The starting design is an 85-residue helical minibinder, and its target is a DUF3077 domain-containing protein from Pseudomonas.

Target sequence: MNSQNTELGVTPLLTNSSEFHFVGERPFFTVLAGIPVADALREASCFLAAGEAILTKALDGGLSVDEVFGIKLLMATAKALVDSSTAPIQFGNRQGGAK

Starting design: NEAKELLVEVLLGEFAVEGLLIIALSNDPDVAKKGVKRLFNKFEKIIENIYDDDDDDDEEELEKVKKRLEKKYKKIVKKIKKKAQ

Predicted structure:
């Protein structure tokens, strides 16, 4: 039980699924439905902080192809975590993604 | 509330990372400045859509968040100018 998102008598907002990292038309990854939105968004923030730190250190010396790929993946992951959370925040999805 | 605050933090972080990436991938400071300006306008609109115009507390919070976004935008423009030297 995740106590960070549990309050007296209150069910946390939960993510919808969100696919990302497409190769052609096939997604390689998905954000799972039913994750507490607060946890998903905290993870998104961490991924973006990592990307910012890497870019800041590499900005003067240029980026390798692998660094660009890694940063873009961190950003795509963070965006998918956001996309999984926007409708739940707007409409109050608290039932664990029954659909 | 907490979920909305977290969403704002993520959006501000996404803007910062995308802005720095524009700097890193652009060799022309004028192209970089235009790209970052378009990015700023995009994120300002996204942030405006989070808040309800009919709620005075939302309006006050929206102004605070827009100022935070503008501050990050100005930092990125400063980095473009510094790199161009």

Every structure and binding outcome here comes from computation, not measurement. The binder lays its first helix along a largely hydrophobic, helical stretch of the target. At one end, binder A3, L6, L7 and V10 cover the area around target L41, V82 and I89, while binder E2 forms a salt bridge with target R42. Further along, binder V17, L20 and L21 meet the surface around target L48 and L55.

Q: Binder E14 rests on target L48, and binder K83 grazes target L59. Does E14R+K83V impair predicted binding?

A: Yes, predicted binding is impaired. The variant has no reliable placement, so contacts cannot show which change is responsible.

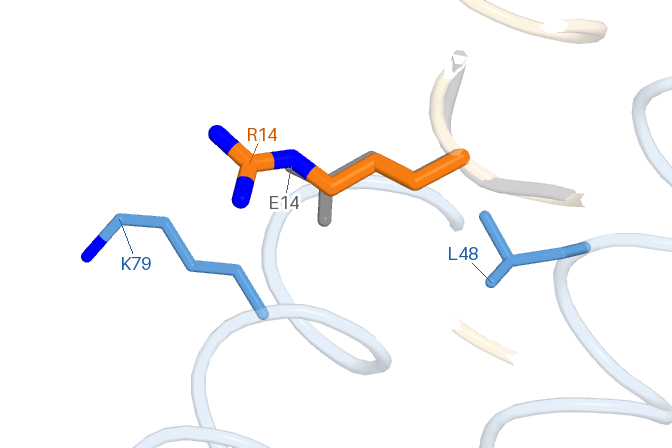
E14R near target L48 and K79, with the old side chain gray, the new one orange and target residues blue. These views use one predicted model apiece and draw its polar contacts as dashes; some don't hold up in repeat predictions, and the text doesn't count them.

Q: Binder L6 touches target A38, L41 and R42, and binder L7 touches target V82 and I89. May I ask whether L6M+L7Y is bad news?

A: Yes, the prediction is bad news. No convincing pose emerges. Tyrosine may be too bulky here, though its effect is not isolated.

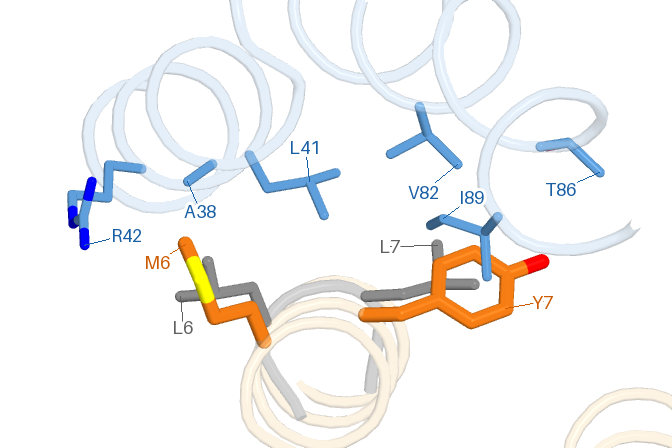
L6M+L7Y among target A38, L41, R42, V82 and I89.

Q: Binder L7 sits against target V82 and I89, and binder L20 against target E52 and L55. What's the verdict on L7F+L20F?

A: Unfavourable, with weaker predicted binding and an uncertain pose. Either aromatic ring could crowd a site that accommodates leucine.

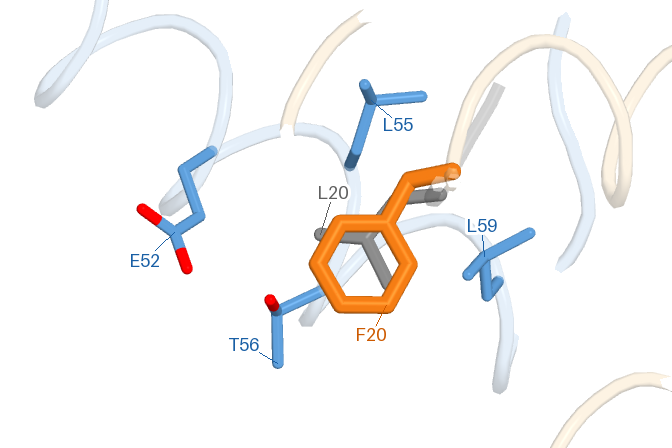
L20F beside target E52, L55, T56 and L59.

Q: Does L6M alone, replacing the leucine against target A38, L41 and R42, impair modelled binding?

A: No; modelled binding is left about intact. Methionine keeps the same partners, although binder E2 loses its salt bridge. This suggests that L7Y, alone or in combination, caused the earlier setback.

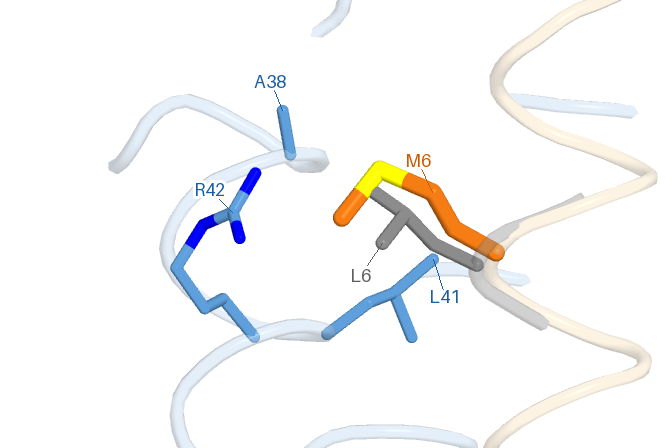
L6M beside target A38, L41 and R42.

Q: Binder A16 only brushes target E52, while binder L6 covers target A38, L41 and R42. Would L6T+A16S be bad news?

A: Neither good nor bad, as predicted, so the starting design remains the current lead. Threonine retains only target L41, and serine has no lasting contact. Elsewhere, the salt bridge and some packing disappear, perhaps offset by binder L7 reaching target L41 and binder N49 making a backbone hydrogen bond to target Q90.

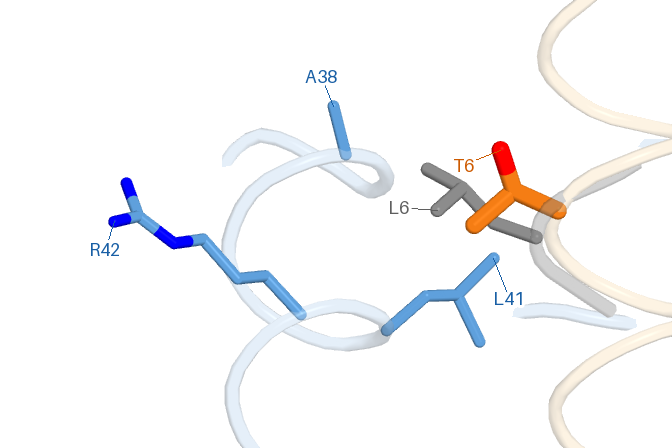
L6T beside target A38, L41 and R42.

Q: Binder A24, late in the first helix, touches target loop residue L63. What's the verdict on A24V?

A: Favourable: predicted binding improves greatly, and this becomes the current lead. Valine contacts target L55, A58, L59, G62 and L63, and binder L7 picks up target L41. The branched side chain probably fills a hydrophobic hollow that alanine leaves partly empty.

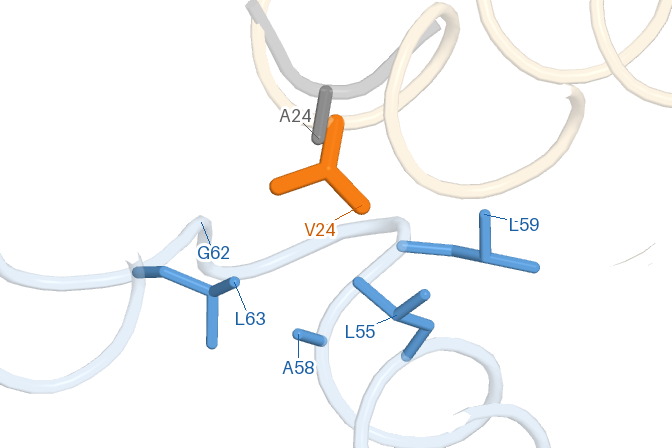
A24V among target L55, A58, L59, G62 and L63.

Q: Binder L7 now meets target L41, V82 and I89, and binder V17 meets target L48, E52 and M75. Does L7N+V17D impair computed binding?

A: Yes, computed binding is severely impaired, with no dependable pose. Burying polar groups against greasy surfaces is probably costly, and aspartate may also repel target E52.

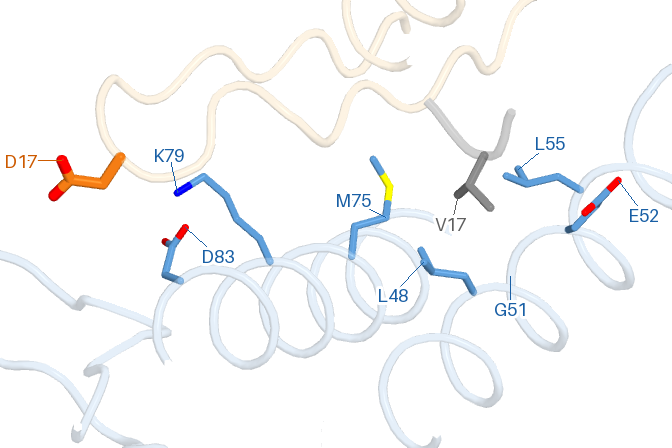
V17D, laid onto the earlier design's pose, near target L48, E52 and M75.

Q: Binder E2 only skims target R42 in the current lead, and binder E14 lies on target L48. If you don't mind my asking, is E2K+E14R bad news?

A: Yes, very bad news for predicted binding. The placement is unresolved, but making both acids positive could bring repulsion from target R42 and K79.

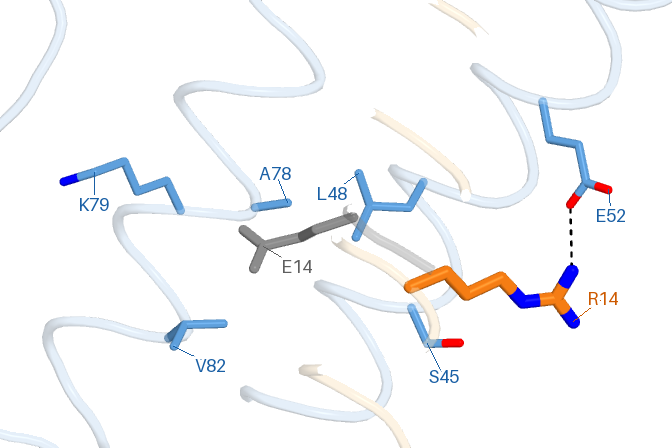
E14R near target L48, E52, K79 and V82.

Q: Binder E2 skims target R42, and binder L6 leans on target A38, L41 and R42. What's the verdict on E2K+L6E?

A: Unfavourable, with much weaker predicted binding. Lysine finds no steady partner. The new glutamate keeps target A38 and L41 and forms a salt bridge with target R42, so an attractive new contact need not mean a better design.

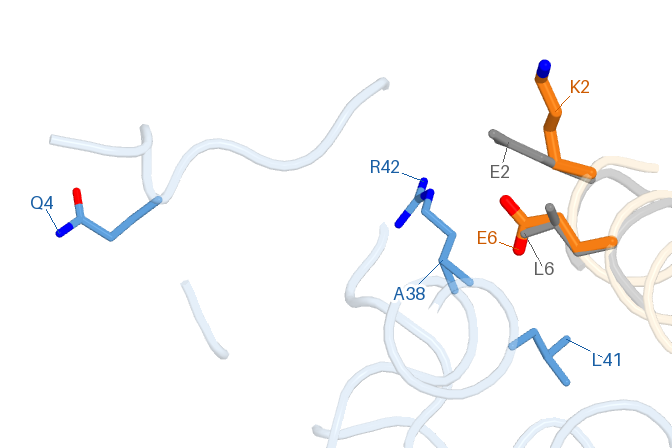
E2K+L6E near target Q4, A38, L41 and R42.

Q: Does E2M alone, replacing that glancing contact with target R42, impair expected binding?

A: Yes, expected binding falls sharply. Methionine merely brushes target A38 and R42, and the contacts do not explain so large a drop. Losing negative charge here may matter, which would also fit both steps containing E2K.

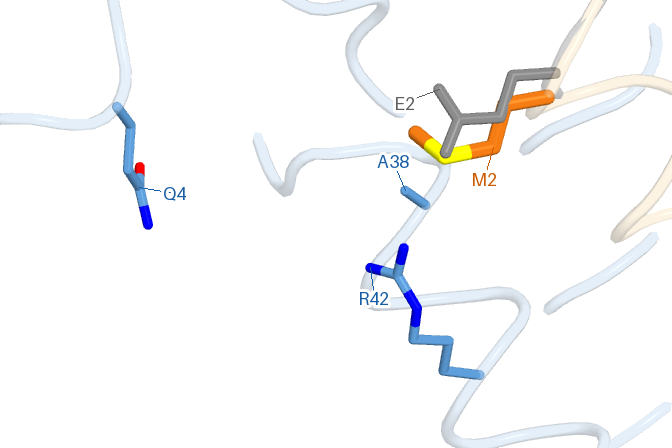
E2M near target Q4, A38 and R42.

Q: Binder A3 touches target I89, while binder S26, in a loop, has no regular target partner. May I ask whether A3N+S26T is bad news?

A: No, it's good news: predicted binding improves, and both changes join A24V in the current lead. Asparagine reaches target V37 as well as I89, threonine stays unengaged, and binder L7 loses target V82. The longer reach at position 3 may help, but neither change is tested alone.

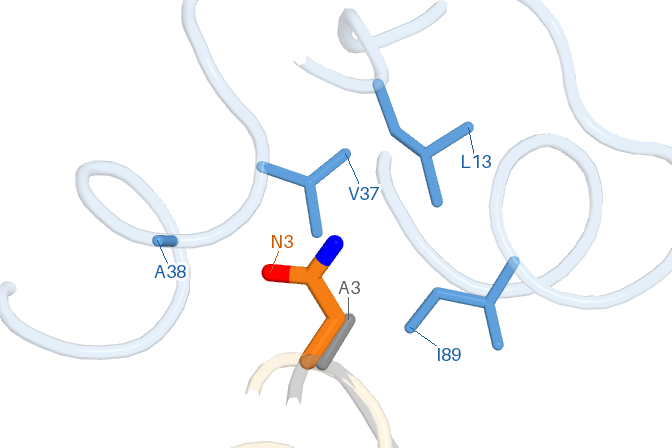
A3N among target L13, V37, A38 and I89.

Q: Binder L21 now contacts target L55 and M75, and binder I23 contacts target L59. What's the verdict on L21Y+I23T?

A: Favourable: modelled binding improves, and the current lead takes both changes. Tyrosine adds target I71 and K72, while threonine keeps target L59. Binder N49 gains a backbone hydrogen bond to target Q90, though contacts with target A44 and G62 lapse. The broad ring plausibly covers more surface, but the credit belongs to the pair.

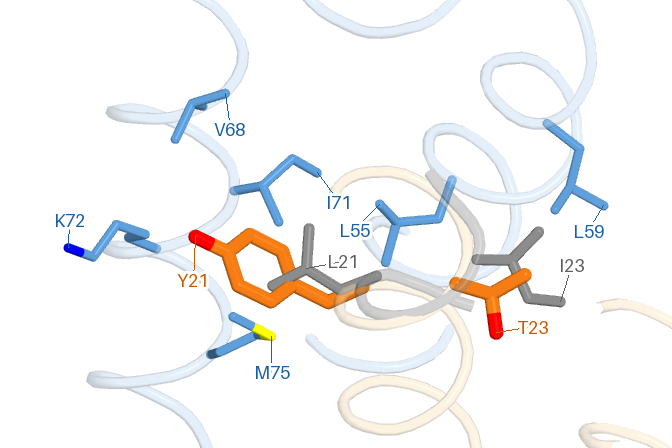
L21Y+I23T among target L55, L59, I71, K72 and M75.

Q: Binder E14 lies against target L48 and K79, and binder I50, in the second helix, grazes target Q90. Does E14M+I50T impair predicted binding?

A: No; predicted binding is essentially intact, and the current lead stays. Methionine adds target V82, threonine has no steady contact, and packing on target A44 and G62 returns. Losing the hydrogen bond to target Q90 may cancel these gains.

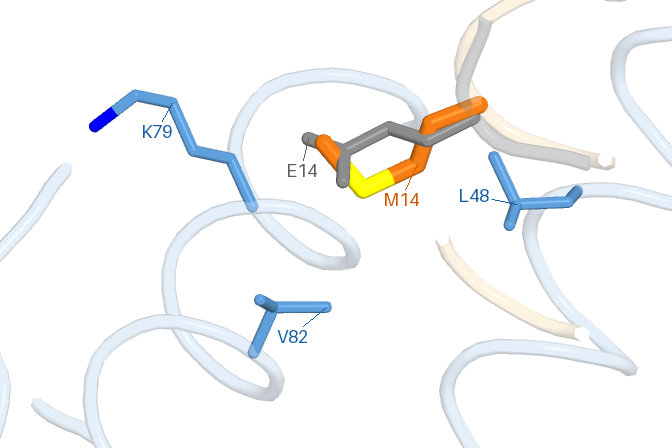
E14M beside target L48, K79 and V82.

Q: Binder L11 touches target V82, and binder K83, in the third helix, just reaches target L59. Might L11I+K83I be bad news?

A: Neither good nor bad in the prediction, and neither change is kept. Binder I11 retains target V82, and binder I83 settles against target L59. The extra packing seems to add little, perhaps because the first helix already covers that residue.

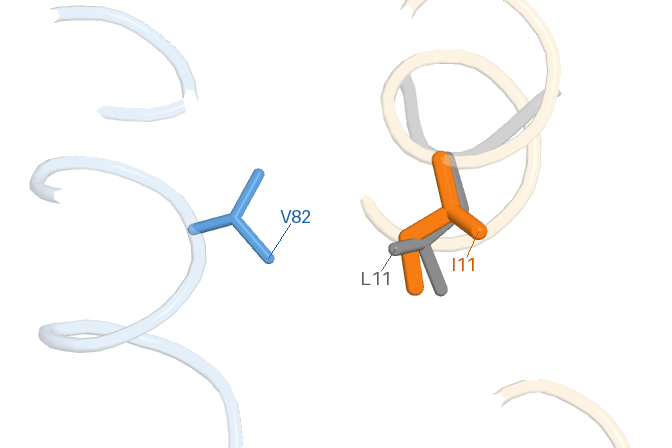
L11I beside target V82.

Q: Binder V17 meets target L48, E52 and M75, and binder L20 meets target E52, L55 and L59. What's the verdict on V17F+L20A?

A: Unfavourable, with far weaker computed binding. Phenylalanine spreads over target L48, G51, L55, I71, L74 and M75, while alanine keeps only target L55. Binder V10 loses target V82, and binder T23 loses target L59. The ring may shift the helix, the alanine may leave a gap, or both.

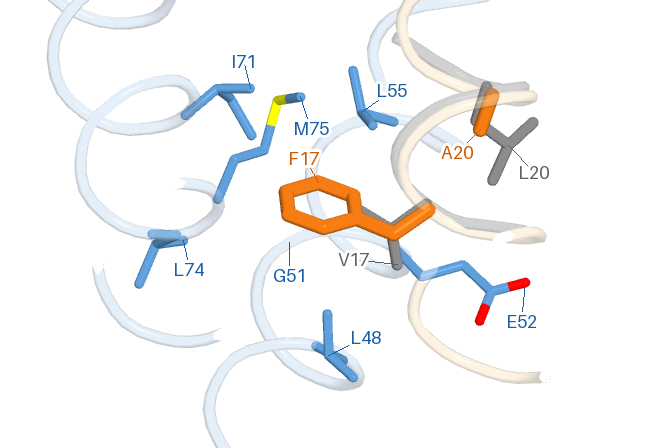
V17F+L20A among target L48, G51, E52, L55, I71, L74 and M75.

Q: Binder E18 brushes target M75, and binder N49 has its backbone hydrogen bond to target Q90. Does E18Q+N49P impair modelled binding?

A: No; modelled binding is about unchanged, and the current lead stands. Glutamine still brushes target M75, while proline loses the hydrogen bond and only grazes target Q90. That bond therefore appears dispensable.

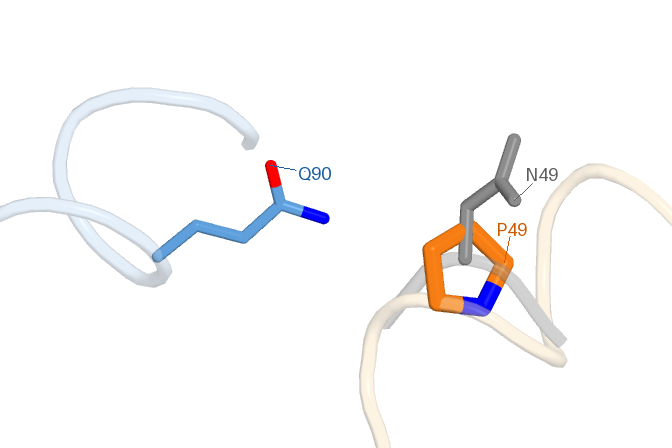
N49P beside target Q90.

The best design overall carries A3N+L21Y+I23T+A24V+S26T. It is predicted to bind far better than the start, with a confidently modelled interface.

Final design: NENKELLVEVLLGEFAVEGLYITVLTNDPDVAKKGVKRLFNKFEKIIENIYDDDDDDDEEELEKVKKRLEKKYKKIVKKIKKKAQ

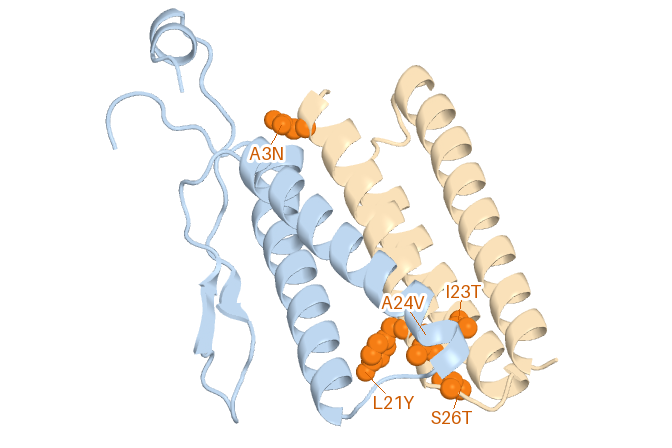
The whole final complex, with the target pale blue, the binder pale orange and side chains that differ from the start as orange spheres.

The predictions favour a binder that presents a long hydrophobic helix face to this target. Binder L6, L7, V10 and L11 cover the region around target L41, V82 and I89, and binder V17 and L20 cover the stretch from target L48 to L59. The clearest gain comes from valine at binder position 24, nestled among target L55, A58, L59 and L63. Tyrosine at 21 and asparagine at 3 are also favoured, each as part of a pair. Binder position 6 tolerates methionine, and in paired changes threonine at 6, isoleucine at 11 and methionine at 14 are accepted too.

The predictions also favour keeping glutamate at binder position 2, despite its light contact. On the less certain evidence of paired changes, they argue against aromatic or polar residues at binder position 7, arginine at 14, aspartate or phenylalanine at 17, and either phenylalanine or alanine in place of leucine at 20.